# Side-chain substitutions in a minibinder against a DUF86 protein

The site on this DUF86 domain-containing protein from Bacillales poses a mixed chemical problem: a binder must cover exposed hydrophobic side chains while accommodating the acids and loop backbone beside them. The starting design, a 71-residue minibinder, meets it with two helices.

Target sequence: MYFVDREKIEQTLVYMETLQELLPTITDVSDLKSKLTLERVAYVLIESIIDVGNSMIDGFIMRDPGGYEDIIDILEDEKVVKEQDASALKEVIGLRKQLIQNYSEVGHKEIQQTLSRNVETLKQFPLDIRRYLVEELGPVSAFLPNQS

Starting design: GEERRRRQRIIVEWVTKQVRRIVVILRDAIRALARAGGEDRADAAARLERLLRMYAGHLAQYAELLRRHFQ

Predicted structure:
Amino acid sequence: MYFVDREKIEQTLVYMETLQELLPTITDVSDLKSKLTLERVAYVLIESIIDVGNSMIDGFIMRDPGGYEDIIDILEDEKVVKEQDASALKEVIGLRKQLIQNYSEVGHKEIQQTLSRNVETLKQFPLDIRRYLVEELGPVSAFLPNQS
Amino acid sequence: GEERRRRQRIIVEWVTKQVRRIVVILRDAIRALARAGGEDRADAAARLERLLRMYAGHLAQYAELLRRHFQ
């Protein structure tokens, strides 16, 4: 790994894309199994955005974040994501608190609606990360040594 | 040759950009520690130590990149 662990980021992005393919199959959140599946998908998507965002910030020497939503502001400022996508990502990250702190009283309809409303941004996020990695490492990537 | 000089310019420009960013972040973290009081001081010190350790790794990688291309 050199500057940024591109392989780990890619593994995370692929998993995010896999989970997003699962979301349309969760059509009725009335039974416990569907509710738990939705919770896990939402949680992993949120944690993946945060983990990838922190990896980008650290690897590309971006300003240090003050909190989870600030990660998204930094990615927007650095042109990793567009302004409209930043708003959507913050809505999704906003679900984190109830999933962690109010886990016995999760509002599943709200979670499903928020994920559905922002599905296009969630699909775009992995593409934006990959684009940024190519653009910012591209000129220098041909000269990097092999990873350990 | 001309291609070698082009590669060297690309690498220098990129490394220089990273080093400038590191300096700004560390300066701000040092200032934050100097201003921190009470219970915030331990957190500010821990943050500065984390950044110093991380950027030492980045700087070592920059040194290796330069060594490979400026032999």

All structures and binding outcomes here come from computation, and none from experiment. Each variant is made from and compared with the working design, the best so far. Substituted residues always belong to the binder.

## Leucine in place of Ile11, phenylalanine in place of Trp14 and Ile22

On the first helix, Ile11 touches target Phe143, Trp14 covers target Phe3 and Val140, and Ile22 meets target Ile61. In this variant, the predicted interaction is weakened. No reliable pose emerges, so contacts cannot explain the loss.

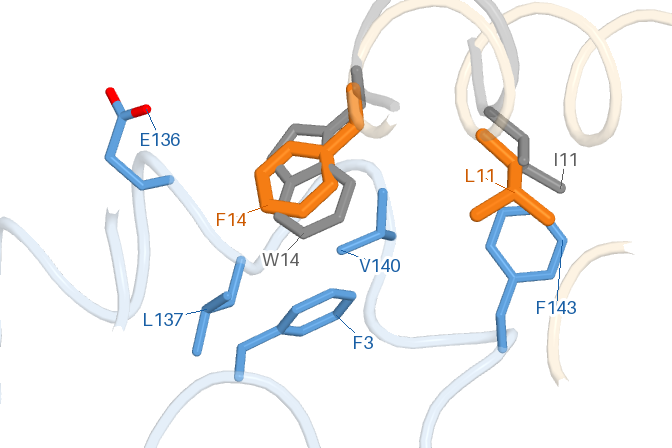
Phenylalanine in place of Trp14 and leucine in place of Ile11, near target Phe3, Val140 and Phe143, with old side chains gray, new ones orange and target residues blue. Only one of the repeated predictions is pictured each time, with dashes for its possible hydrogen bonds; the discussion ignores those that don't recur across predictions.

## Valine in place of Ile11, methionine in place of Gln18, asparagine in place of His69

Ile11 and second-helix His69 both rest on target Phe143, while first-helix Gln18 touches target Ile61. The modeled complex suggests much tighter binding, and this variant becomes the working design.

Val11 keeps its contact, Met18 spans target Phe60 and Ile61, and Asn69 hydrogen-bonds to the backbone of target Phe143. Flexible, nonpolar methionine probably suits its hydrophobic neighbors better than an amide does, although the new hydrogen bond may contribute as well.

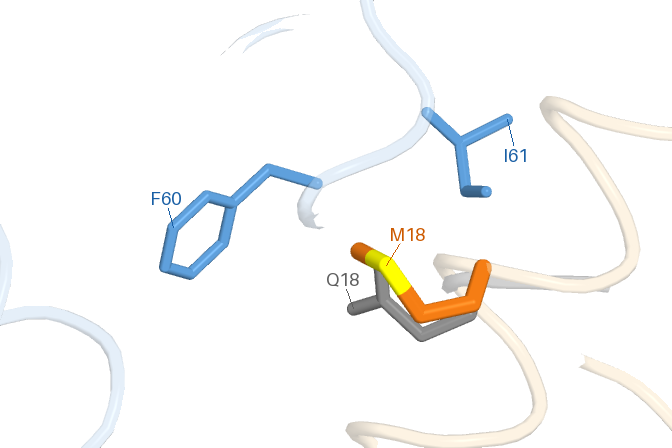
Methionine in place of Gln18, with target Phe60 and Ile61.

## Phenylalanine in place of Arg6, isoleucine in place of Arg7, threonine in place of His58

Early in the first helix, Arg7 lies against target Phe143, which Arg6 only grazes. Second-helix His58 touches target Ile61 and hydrogen-bonds to the backbone of target Asp58. The change seems to hurt predicted binding badly.

Ile7 keeps its contact and Phe6 has no steady partner. Thr58 loses the hydrogen bond and scarcely reaches target Ile61, suggesting that it is too short. Three other second-helix residues also lose contacts.

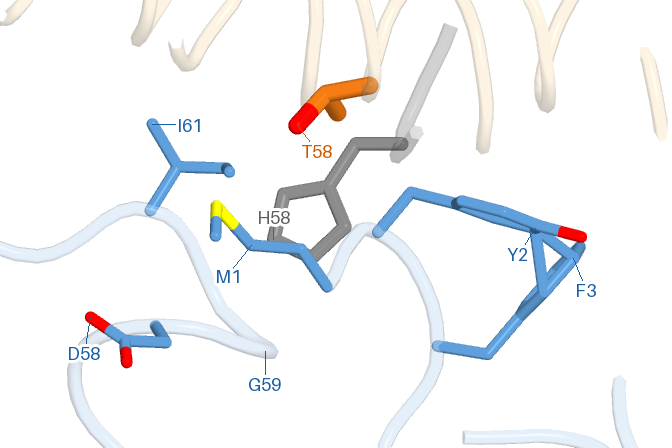
Threonine in place of His58, with target Phe3, Asp58 and Ile61.

## Tyrosine in place of Ile10, glutamate in place of Met18

First-helix Ile10 contacts target Pro139, Val140 and Phe143, and Met18 covers target Phe60 and Ile61. With these substitutions, predicted binding goes down sharply. The pose is uncertain, but burying a carboxylate against hydrophobic residues is a plausible cost.

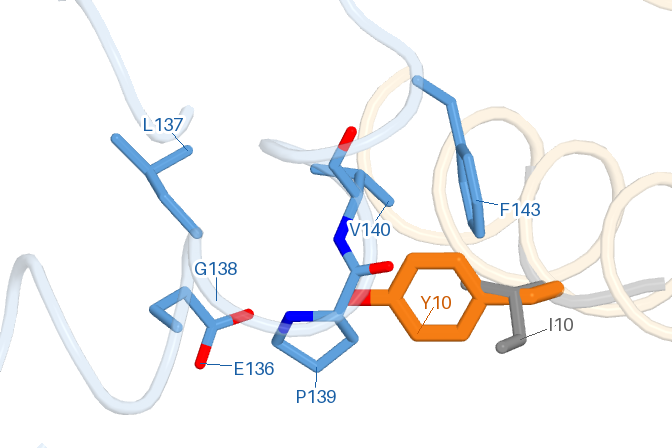
Tyrosine in place of Ile10, laid onto the earlier pose near target Pro139, Val140 and Phe143.

## Proline in place of Tyr62, serine in place of Arg68

On the second helix, Tyr62 meets target Phe3 and Arg68 meets target Pro145. By prediction, this variant may well bind far less tightly than the working design. It cannot be placed reliably; proline, lacking a backbone amide hydrogen, may disrupt the helix.

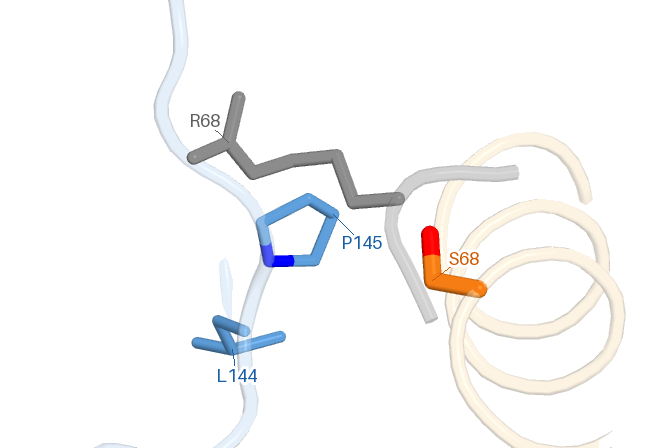
Serine in place of Arg68, with target Leu144 and Pro145.

## Phenylalanine in place of Ile25, valine in place of Arg47, aspartate in place of Asn69

First-helix Ile25 touches target Ile61, second-helix Arg47 forms a salt bridge with target Asp64, and Asn69 bonds to the backbone of target Phe143. Following these substitutions, the binder is expected to bind much less tightly.

Phe25 extends to target Met62 and Arg63, but Val47 and Asp69 disengage, and binder Met18 loses its packing. The added surface apparently cannot offset these losses.

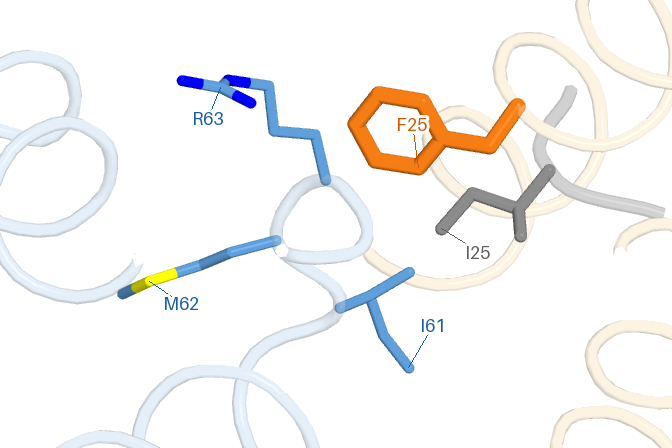
Phenylalanine in place of Ile25, with target Ile61, Met62 and Arg63.

## Lysine in place of Arg6, threonine in place of Ile22

Arg6 skims target Phe143, and Ile22 sits against target Ile61. In this variant, the computed interaction is weakened. Lys6 makes no lasting contact and Thr22 only brushes its partner, so the smaller, polar side chain probably leaves target Ile61 less well covered.

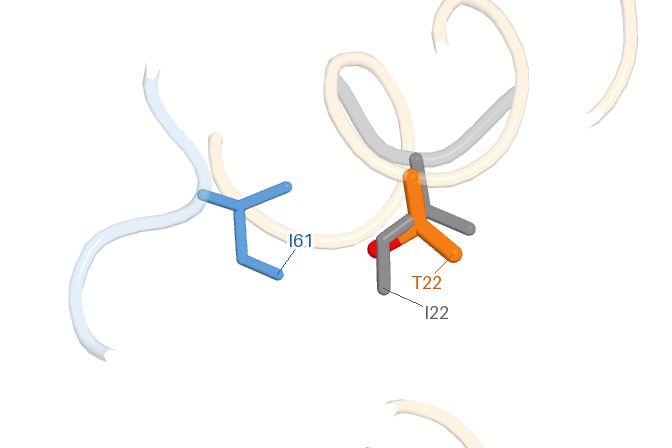
Threonine in place of Ile22, with target Ile61.

## Leucine in place of Met54, histidine in place of Arg68

On the second helix, Met54 lies against target Asp58 and Arg68 against target Pro145. The modeled complex suggests tighter binding, and this variant becomes the working design.

Both new residues keep those partners. Elsewhere, binder Ile25 reaches target Arg63, binder Arg50 gains a salt bridge with target Asp58, and binder His58 meets target Phe3. The benefit may come from a better overall fit, and cannot be assigned to either substitution.

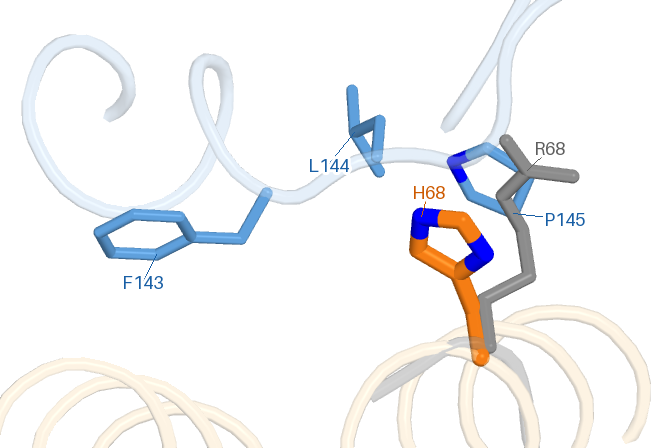
Histidine in place of Arg68, with target Phe143, Leu144 and Pro145.

## Glutamate in place of Arg7, isoleucine in place of Leu54, phenylalanine in place of Tyr55

The outgoing residues touch target Phe143, Asp58 and Ile61, respectively. The change seems to hurt modeled binding greatly. Glu7 and Phe55 keep their partners, but Ile54 disengages, and the three contacts just gained disappear. Isoleucine branches close to the backbone and may fit this helical position less well than leucine.

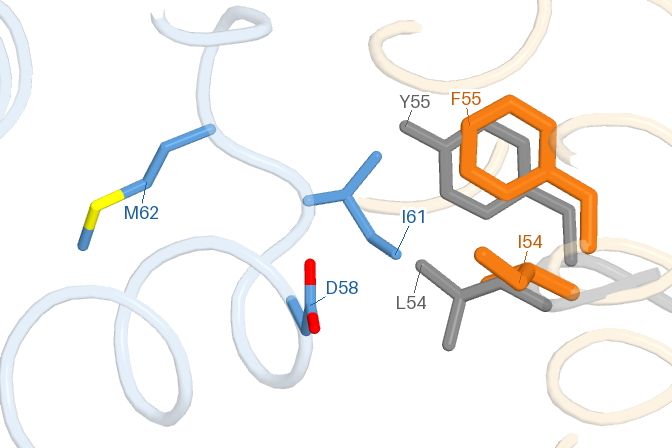
Phenylalanine in place of Tyr55 and isoleucine in place of Leu54, with target Asp58, Ile61 and Met62.

## Leucine in place of Arg50, isoleucine in place of Tyr62

Second-helix Arg50 pairs with target Asp58 and Asp64, while Tyr62 rests on target Phe3. When both are replaced, predicted binding goes down steeply. No dependable pose results, though removing a charge between two acids and a ring beside phenylalanine could each be costly.

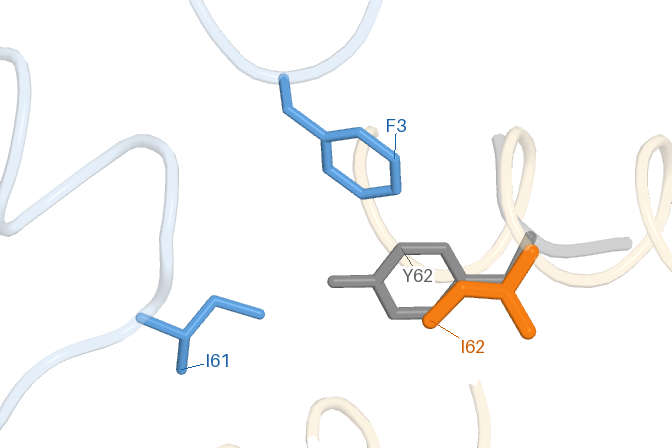
Isoleucine in place of Tyr62, with target Phe3 and Ile61.

## Phenylalanine in place of Arg47, lysine in place of Leu51, glutamine in place of Tyr55

Along the second helix, Arg47 pairs with target Asp64, Leu51 grazes it, and Tyr55 covers target Ile61. As computed, this variant may well bind far less tightly.

The binder adopts a different pose, with Phe47 along target Pro65 through Tyr68. Lys51 pairs with target Asp64 and bonds to the backbone of target Pro65, and Gln55 hydrogen-bonds to target Asp58. These contacts probably come at the expense of the original fit.

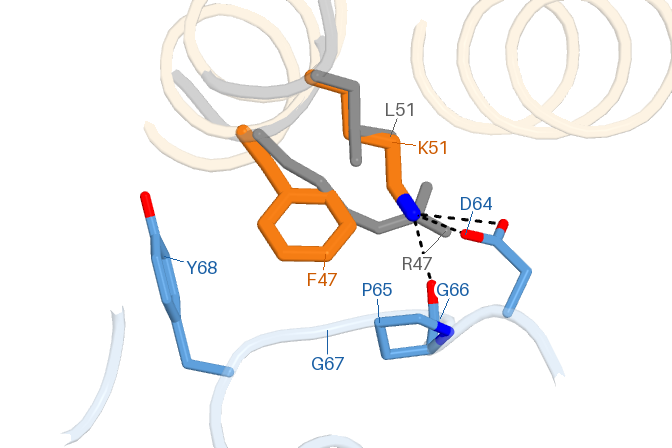
Phenylalanine in place of Arg47 and lysine in place of Leu51, near target Asp64 through Tyr68, with the old binder laid onto the new pose.

## Arginine in place of Tyr55, glycine in place of Gln61

Tyr55 touches target Ile61. Second-helix Gln61 lies against target Tyr2 and Phe3 and hydrogen-bonds to the backbone of target Met1 and Phe3. Following these substitutions, binding is expected to be much weaker.

Arg55 keeps its partner, but Gly61 hardly contacts the target, and binder Met18, Ile25 and Arg50 each lose a contact. Glycine removes both hydrogen bonds and may also loosen the helix.

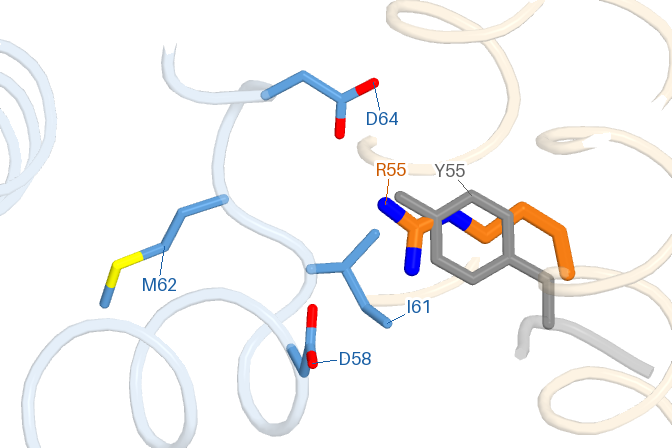
Arginine in place of Tyr55, with target Asp58, Ile61 and Asp64.

## Phenylalanine in place of Arg7 and Ile10

Both outgoing residues touch target Phe143, and Ile10 also meets target Pro139. In this variant, the predicted interaction is weakened. Both rings settle on target Pro139, with Phe10 also reaching target Val140. Neither retains target Phe143, suggesting that the added bulk shifts packing away from a useful partner.

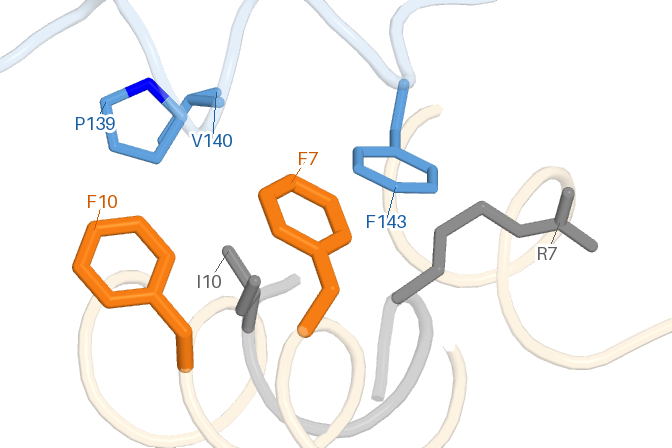
Phenylalanine in place of Ile10 and Arg7, with target Pro139, Val140 and Phe143.

## Asparagine in place of Ile10, methionine in place of Gln61, tryptophan in place of His68

Ile10 contacts target Pro139 and Phe143, Gln61 bonds to the target's N-terminal backbone, and His68 touches target Pro145. The modeled complex suggests looser binding.

Trp68 spreads across target Phe143 through Pro145, but Asn10 loses target Pro139, and Met61 keeps its packing without the hydrogen bonds. These losses probably outweigh the larger ring's reach.

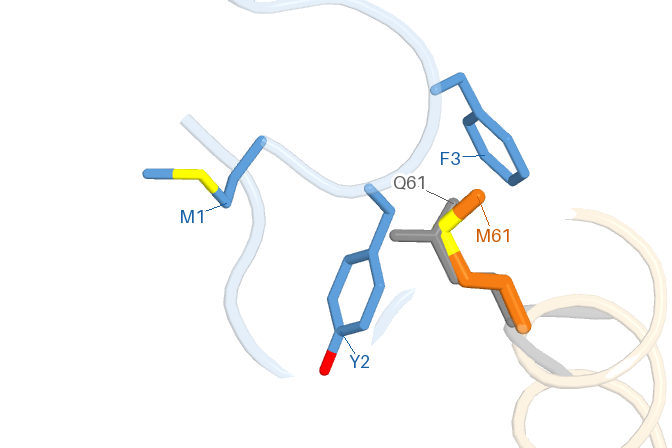
Methionine in place of Gln61, with target Met1, Tyr2 and Phe3.

## Tryptophan in place of Met18, leucine in place of Arg21

Met18 covers target Phe60 and Ile61. One turn along, Arg21 engages three target residues: Phe60 by a backbone hydrogen bond, Ile61 by packing and Glu78 by a salt bridge. The change seems to hurt predicted binding severely. Without a trustworthy pose, crowding by tryptophan and loss of arginine's polar bonds remain conjectures.

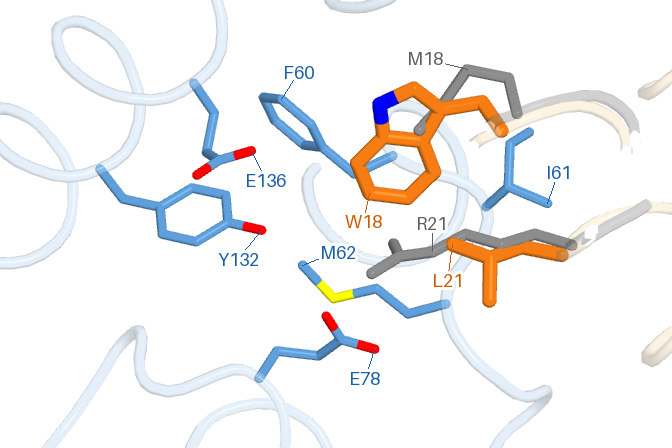
Tryptophan in place of Met18 and leucine in place of Arg21, laid onto the earlier pose near target Phe60, Ile61 and Glu78.

## Histidine in place of Arg47, tryptophan in place of His58

Arg47 pairs with target Asp64. His58 touches target Phe3, Gly59 and Ile61 and bonds to the backbone of target Asp58. With these substitutions, computed binding goes down markedly.

Trp58 reproduces histidine's contacts, but His47 offers only a hydrogen bond to target Asp64, and binder Arg50 also loses its salt bridge there. Lost charge pairing is a likely cause, though tryptophan's bulk may contribute.

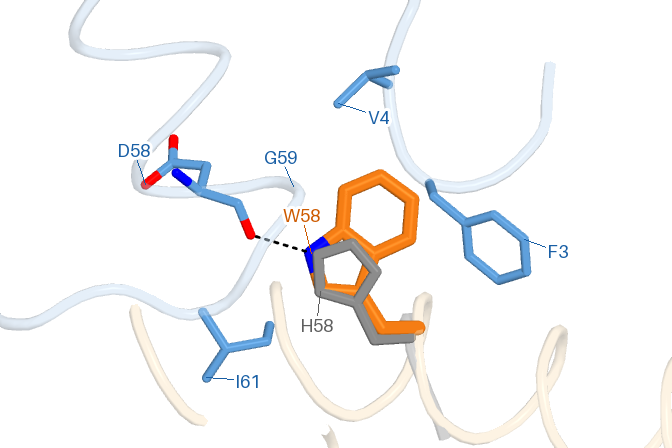
Tryptophan in place of His58, with target Phe3, Asp58, Gly59 and Ile61.

## Lysine in place of Ile10, glycine in place of Leu54

Ile10 rests on target Pro139 and Phe143, and Leu54 on target Asp58. By prediction, this variant may well bind less tightly. Lys10 retains only target Phe143, Gly54 has no steady partner, and the contacts that arrived with Leu54 and His68 vanish. Reduced nonpolar packing on both helices may be responsible.

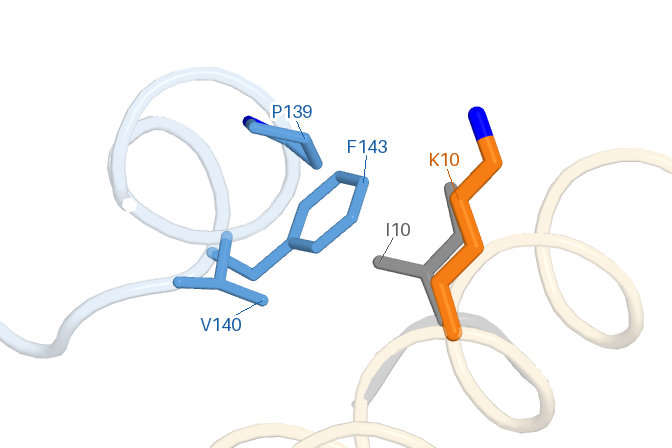
Lysine in place of Ile10, with target Pro139, Val140 and Phe143.

## Methionine in place of Arg47 and Asn69, isoleucine in place of Tyr62

Arg47 pairs with target Asp64, Asn69 bonds to the backbone of target Phe143, and Tyr62 meets target Phe3. Following these substitutions, the binder is expected to bind far less tightly. All three positions still touch their partners, but the salt bridge and hydrogen bond are gone, suggesting that packing alone is a poor replacement.

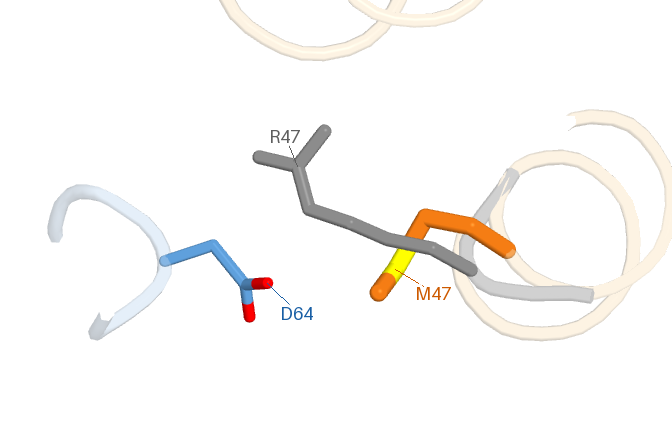
Methionine in place of Arg47, with target Asp64.

## What the target wants from a binder

The best design carries valine in place of Ile11, methionine in place of Gln18, leucine in place of Met54, histidine in place of Arg68 and asparagine in place of His69. Its interface is confidently modeled, and its predicted binding is far better than the starting design's.

Final sequence: GEERRRRQRIVVEWVTKMVRRIVVILRDAIRALARAGGEDRADAAARLERLLRLYAGHLAQYAELLRHNFQ

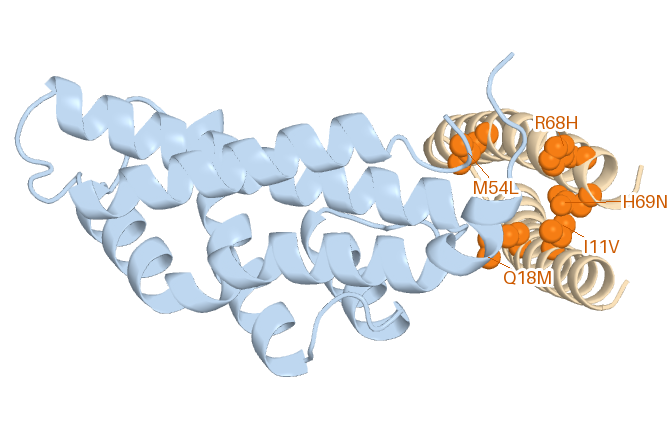
The whole final complex, with the target pale blue, the binder pale orange and side chains that differ from the start as orange spheres.

No substitution is tested alone, so preferences at single positions are inferences. The predictions favor covering target Phe60 and Ile61 with medium-sized nonpolar side chains (binder Met18, Ile22 and Ile25) alongside binder Tyr55. They favor aromatic binder Trp14 and Tyr62 against target Phe3, and compact binder Ile10 and Val11 beside target Phe143. Binder Leu54 and His68 extend the packing to target Asp58 and Pro145.

Around this core, the predictions favor binder arginines at 21, 47 and 50, facing target Glu78, Asp64 and Asp58. They also favor side chains that hydrogen-bond to exposed target backbone, as binder His58, Gln61 and Asn69 do.

They disfavor variants that trade these polar bonds for packing, put proline or glycine in the second helix, or bring an acid to the hydrophobic center. Larger rings that touch more of the target do not, in this series, make up for the accompanying losses in predicted binding.